Designing a minibinder against ribosomal RNA small subunit methyltransferase D

The target is bacterial ribosomal RNA small subunit methyltransferase D: MKHQDRTLRIIGGNWRGRKITFPEHDGIRPTGDRVRETLFNWLMHDIRGADCLDLFAGSGVLSIEALSRGANHVTLIESNEAASSGISQNLALLDADPNRFDNIKSNAMTWLGQCDTGFDLIFIDPPFASNVLPAVLEHVAVRQIARKFVYLETPVALETRDLPNQWNLYRQKYTGSVHYSLCITS

The starting design is a 68-residue minibinder: MSKKEFNKRFKKRLKEFEEIIEKYGGGSPEVRKFYKELSEEFLSRFDDITEENQERFFRLVRKAFLSQ

Folding the sequences together gives this model.
Amino acid sequence: MKHQDRTLRIIGGNWRGRKITFPEHDGIRPTGDRVRETLFNWLMHDIRGADCLDLFAGSGVLSIEALSRGANHVTLIESNEAASSGISQNLALLDADPNRFDNIKSNAMTWLGQCDTGFDLIFIDPPFASNVLPAVLEHVAVRQIARKFVYLETPVALETRDLPNQWNLYRQKYTGSVHYSLCITS
Amino acid sequence: MSKKEFNKRFKKRLKEFEEIIEKYGGGSPEVRKFYKELSEEFLSRFDDITEENQERFFRLVRKAFLSQ
């Protein structure tokens, strides 16, 4: 039995400085502090009141940060049982308002196939070894699920030509092993 | 529709998708339209798609939309 959960700190908003925990195992790759700080600086005028979708929630840290900074509602999708349960435990420890989130244990592709609503901001951070990203992006585009922003984490840099039609690369940076991009979809 | 029949139908649609990609080229309006129809018909039951058909689907989607 592994002894230690890993911890992450919430960087800003109402829960700034609070810690969340997640299981050491199961291949979770949480978005690091620097990346989250940069992302939410990019979103500083857009995150309040936003309806967000987190398609590969993992530790849930992007969604929790979004809630901390005033997102209206987050929908978290995570297929791994331990990771999904960890998200619920962290939200409970933070005393998160249950009306501001839905934590859903599901395959992201199945959930997207059943989705009939839109979101202001979608976080898409699939496992880097997976082949799912092009299918997710095209589905989001053809069903117009993203009202304004899509955030992506990728192992290689993206160019506008790598994105669905009409999407534009608004911001992009990298840190060591991760390229992270904010796209405008309208 | 049974899981077996669902996968037989999906496999046939994947063959058609491959043919459309070859005829019109990746990123074309025809490929995007076909993908939209394919995804609307099948993704709600993605968990029922066999591993073999999922792998073929992902290969075709990469061929259709990923510029490398």

The site is mostly helical. Target Met109, Val132, Pro134, Ala135 and Val142 offer nonpolar surface, among the polar Thr110, Gln114, Glu138, His139 and Arg143. The binder covers it with its second and third helices and adjoining loops. All structures and effects on binding here come from computation, not experiment.

When G27K is introduced into the starting design, predicted binding declines sharply. Binder Gly27 sits in a loop with no lasting hold on the target, and the variant cannot be placed reliably, so contacts do not explain the loss.

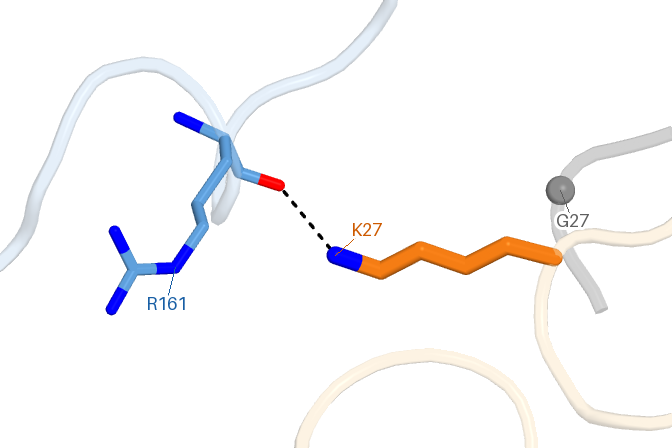
G27K near target Arg161, with the old side chain gray, the new one orange and the target's residues blue. Each close-up shows one of several predicted models, with close polar atoms joined by dashes; some don't hold up in repeat predictions, and the text doesn't count them.

With F57V, the binder is predicted to bind far more loosely. Phe57, on its third helix, rests against target Ala135. No dependable complex emerges with valine, which may be too short to fill the ring's space.

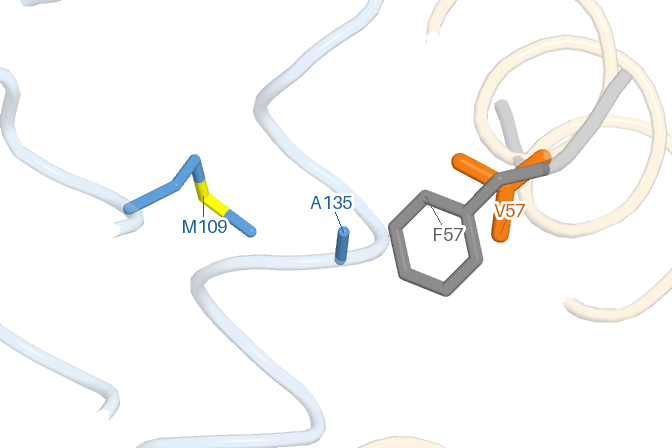
F57V with target Met109 and Ala135.

If K36L, S44T and R62S are made, binding is expected to be much poorer. Binder Lys36 lies against target Val142, Ser44 hydrogen-bonds through its backbone to target Gln114, and Arg62 grazes target Asn131 and Pro134. The variant's placement is uncertain, and no single substitution can be blamed.

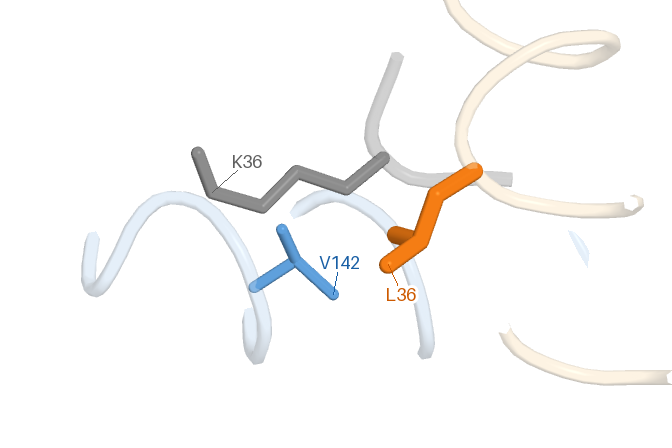
K36L with target Val142.

F58M, compared with the running best, produces looser predicted binding. The binder's Phe58 ring, on the third helix, spans target Asn131, Val132 and Ala135, whereas methionine meets only Val132. Its flexible chain may fit this patch less snugly.

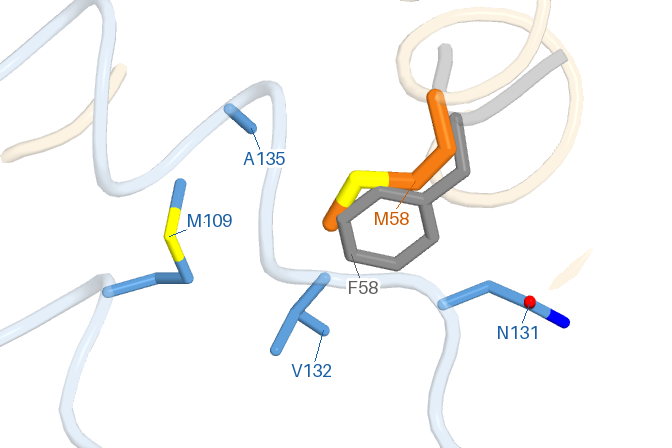
F58M with target Met109, Asn131, Val132 and Ala135.

When K36R, R62P and F65Y are introduced, modelled binding declines. Binder Arg36 hydrogen-bonds to the backbone of target Val142 but brings positive charge close to target Arg143. Pro62 meets target Pro134, and Tyr65 lies on target Glu138 as phenylalanine did. Elsewhere, binder Arg32 loses its salt bridge to Glu138, and Tyr35 shifts its hydrogen bond from target Ala135 to His139. Charge repulsion or a proline straining the third helix could contribute.

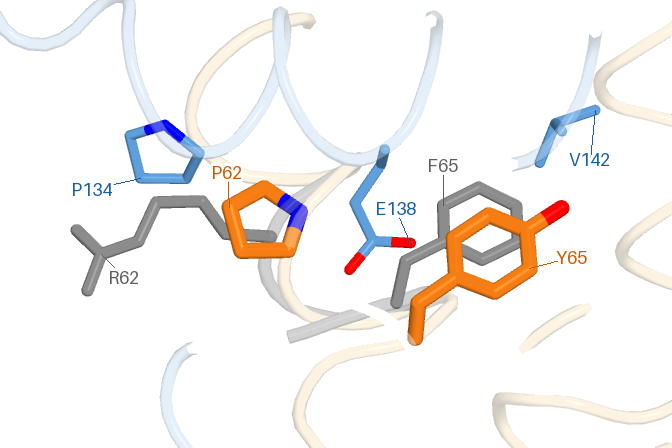
F65Y and R62P with target Pro134, Glu138 and Val142, the old binder superposed on the new pose.

With V61M and F65L in place, the binder is expected to bind much more loosely. On its third helix, Val61 sits against target Pro134 and Ala135, and Phe65 against target Glu138. The variant finds no convincing position; crowding at 61 and loss of the ring at 65 are both possible causes.

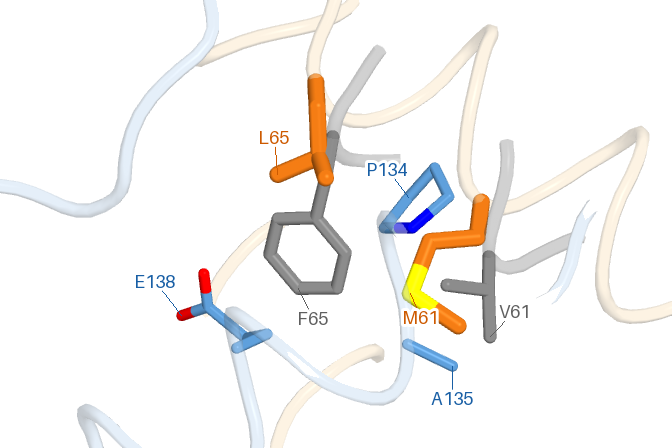
V61M and F65L with target Pro134, Ala135 and Glu138.

If G27K and F58L are made together, binding is predicted to be far better, and this design becomes the running best. Binder Lys27 now hydrogen-bonds to the backbone of target Arg161, Leu58 keeps only target Val132 of the ring's partners, and Leu43 gains contact with target Gly113. Only F58L separates this variant from the first round's, so leucine makes the difference in this background, though it is untested alone. Methionine also reached Val132, so contacts by themselves do not explain the gain.

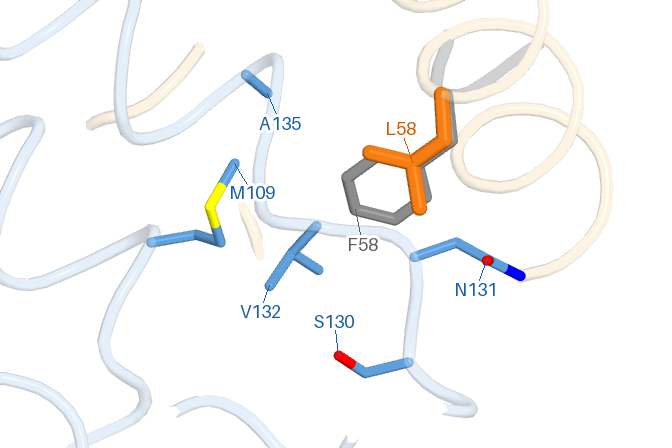
F58L with target Met109, Ser130, Asn131, Val132 and Ala135.

The combination S39E, E40R and F46N produces much looser computed binding, with no trustworthy pose. In the running best, Ser39 hydrogen-bonds to target His139, Glu40 lies against target Arg143, and Phe46 covers target Met109 and Thr110. The substitutions may crowd the histidine, set arginine against arginine and uncover the methionine.

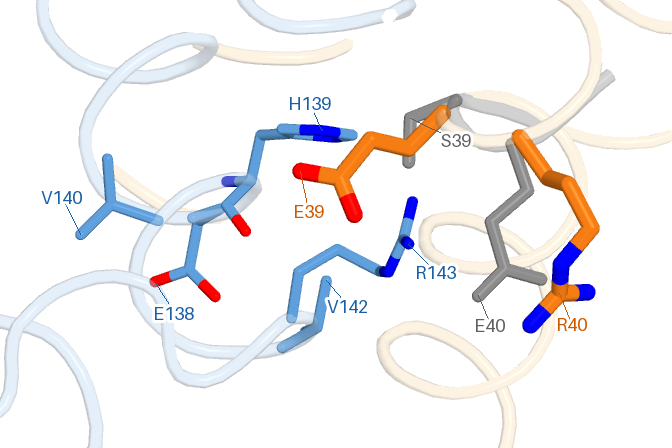
S39E and E40R with target Glu138, His139, Val142 and Arg143, the variant superposed on the earlier pose.

When S44G is introduced, predicted binding improves, and the glycine is carried forward. This binder loop position keeps its backbone hydrogen bond to target Gln114 while giving up serine's packing against Gly113 and Gln114. Glycine may let the loop adopt its bound shape with less strain.

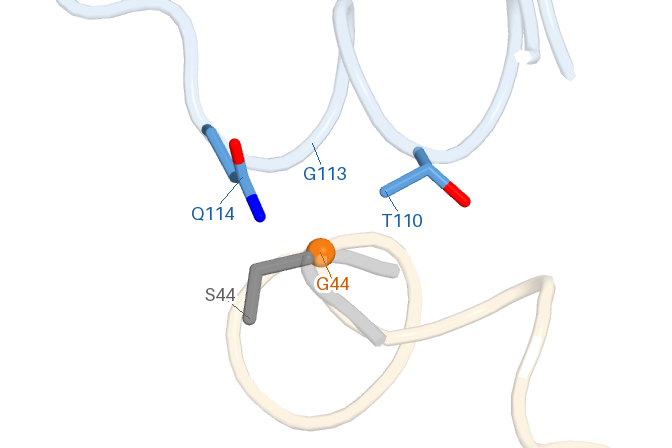
S44G with target Thr110, Gly113 and Gln114.

Once K36G and D47E are made, the binder is modelled as binding far more loosely. Its Lys36 had rested on target Val142, while Asp47 hydrogen-bonded to target Asn107 and Thr110. Now the binder sits differently, with the Gly36 backbone bonded to target Gln114 and Glu47 to target Ser130. Either substitution might dislodge the original arrangement.

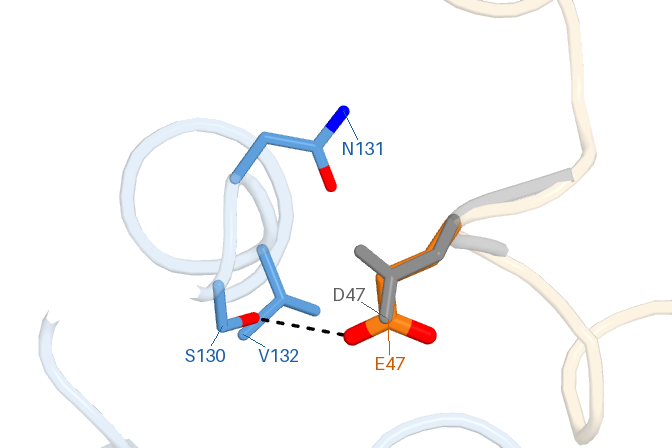
D47E with target Ser130, Asn131 and Val132, the old binder superposed on the new pose.

If Y35F, S39A and L58F are made, binding is expected to be comparable, and the running best stands. On the binder's second helix, Phe35 and Ala39 forgo hydrogen bonds to target Ala135 and His139, but both lie against the histidine. Phe58 regains its wider footprint, while binder Leu43 leaves target Met109 and Gly113. Gains and losses may cancel, and Lys27 evidently can coexist with Phe58 here.

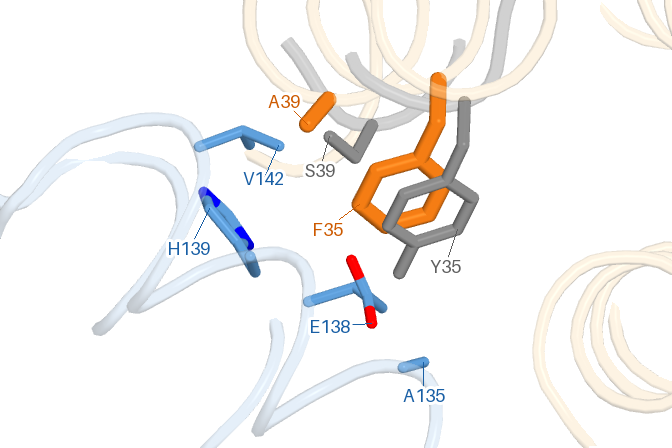
Y35F and S39A with target Ala135, Glu138, His139 and Val142.

Y35F, S39T and E40D together produce roughly equivalent predicted binding and are not retained. Binder Phe35 loses tyrosine's hydrogen bond but adds contact with target His139, Thr39 preserves the hydrogen bond to that histidine, and Asp40 keeps the salt bridge glutamate makes with target Arg143. These conservative replacements seem to do much the same work.

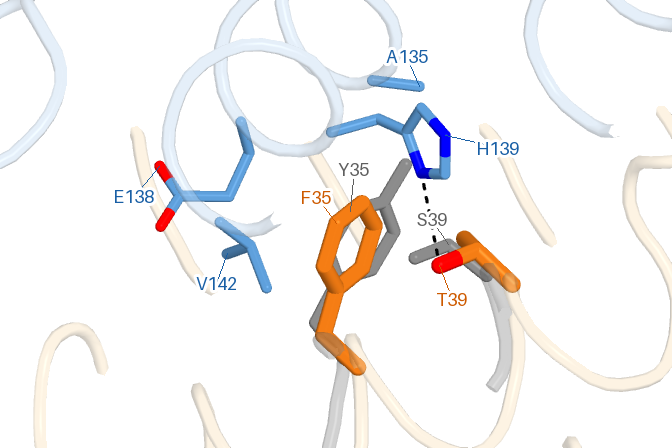
Y35F and S39T with target Ala135, Glu138, His139 and Val142.

When D47P is introduced, computed binding falls steeply. Proline merely brushes target Asn107, and the aspartate's hydrogen bonds to Asn107 and Thr110 disappear. Binder Ser39 also lets go of target His139. This single change suggests that Asp47 anchors its loop, a job ill suited to a residue with neither a carboxylate nor a backbone NH.

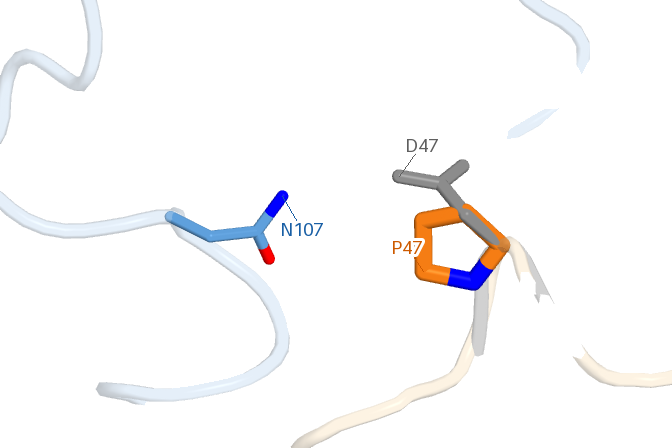
D47P with target Asn107, the old binder superposed on the new pose.

With E40A, L43H and R45Q, the binder is predicted to bind far more loosely, and its position becomes unclear. Alanine cannot sustain Glu40's salt bridge to target Arg143, and histidine puts a polar ring where Leu43 nestled among target Met109, Gly113 and His139. Binder Arg45 only skimmed target Thr110, so the first two changes seem the likelier causes.

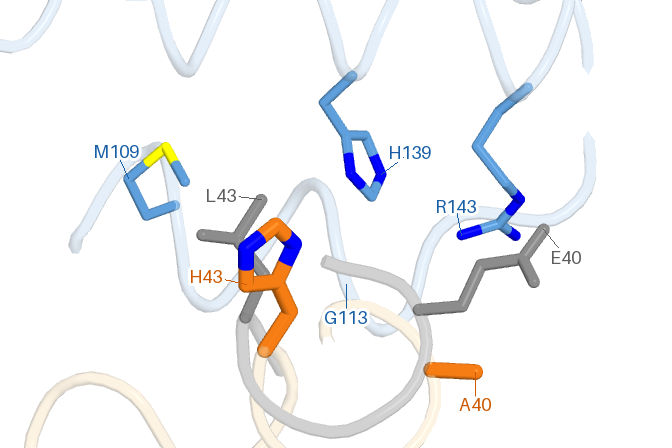
L43H and E40A with target Met109, Gly113, His139 and Arg143.

If G44T is made, binding is expected to be poorer. Threonine keeps the backbone bond to target Gln114 and adds packing against Gly113 and Gln114, but binder Leu43 loses touch with Gly113. As with serine, a side chain here may cost the loop more than its contacts return.

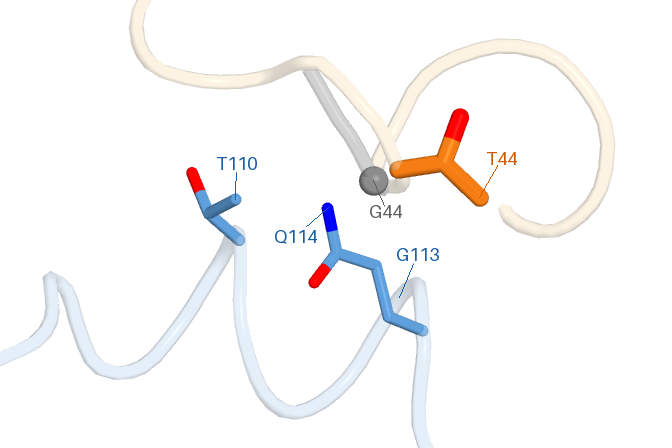
G44T with target Thr110, Gly113 and Gln114.

Y35F, V61S and R62G, compared with the running best, produce tighter predicted binding, and all three are kept. Binder Phe35 again trades tyrosine's hydrogen bond for packing against target His139. Ser61 retains target Ala135 but releases Pro134, which Gly62 scarcely reaches. Binder Arg32 and Ser67 gain contact with target Glu138 and Arg161 respectively. The smaller residues may let the third helix settle, but no substitution is isolated.

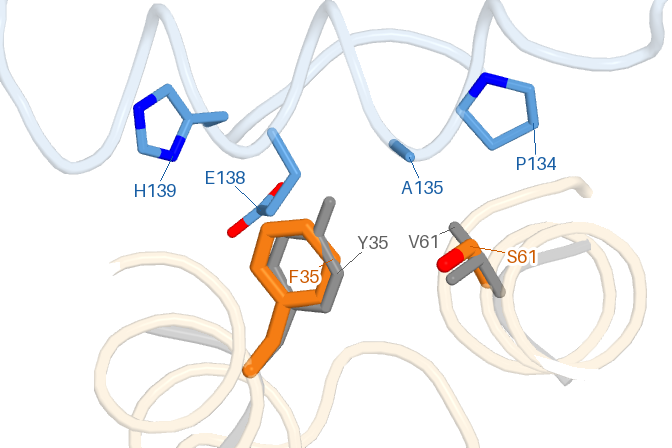
Y35F and V61S with target Pro134, Ala135, Glu138 and His139.

The best design overall carries G27K, Y35F, S44G, F58L, V61S and R62G, and is predicted to bind far better than the start, with a confidently modelled interface: MSKKEFNKRFKKRLKEFEEIIEKYGGKSPEVRKFFKELSEEFLGRFDDITEENQERFLRLSGKAFLSQ

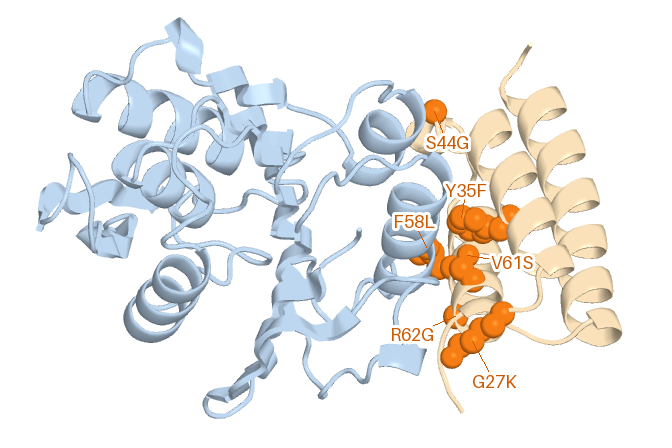
The final complex, with the target pale blue, the binder pale orange and the side chains changed from the start as orange spheres.

The predictions favor a nonpolar centre on the binder: Leu43 and Phe46 over target Met109, Phe57 against Ala135, Leu58 on Val132, and aromatic rings at 35 and 65 beside Glu138. Around it they favor polar anchors: Asp47 for target Asn107 and Thr110, an acid at 40 for Arg143, and a small side chain at 39 for His139. Glycine is preferred at 44, small residues are accepted at 61 and 62 in combination, and Lys27 suits only some backgrounds. Single substitutions argue against valine at 57, methionine at 58, threonine at 44 and proline at 47. Less certainly, the combined changes warn against replacing Lys36, placing arginine opposite target Arg143, making 43 or 46 polar, or adding bulk at 61.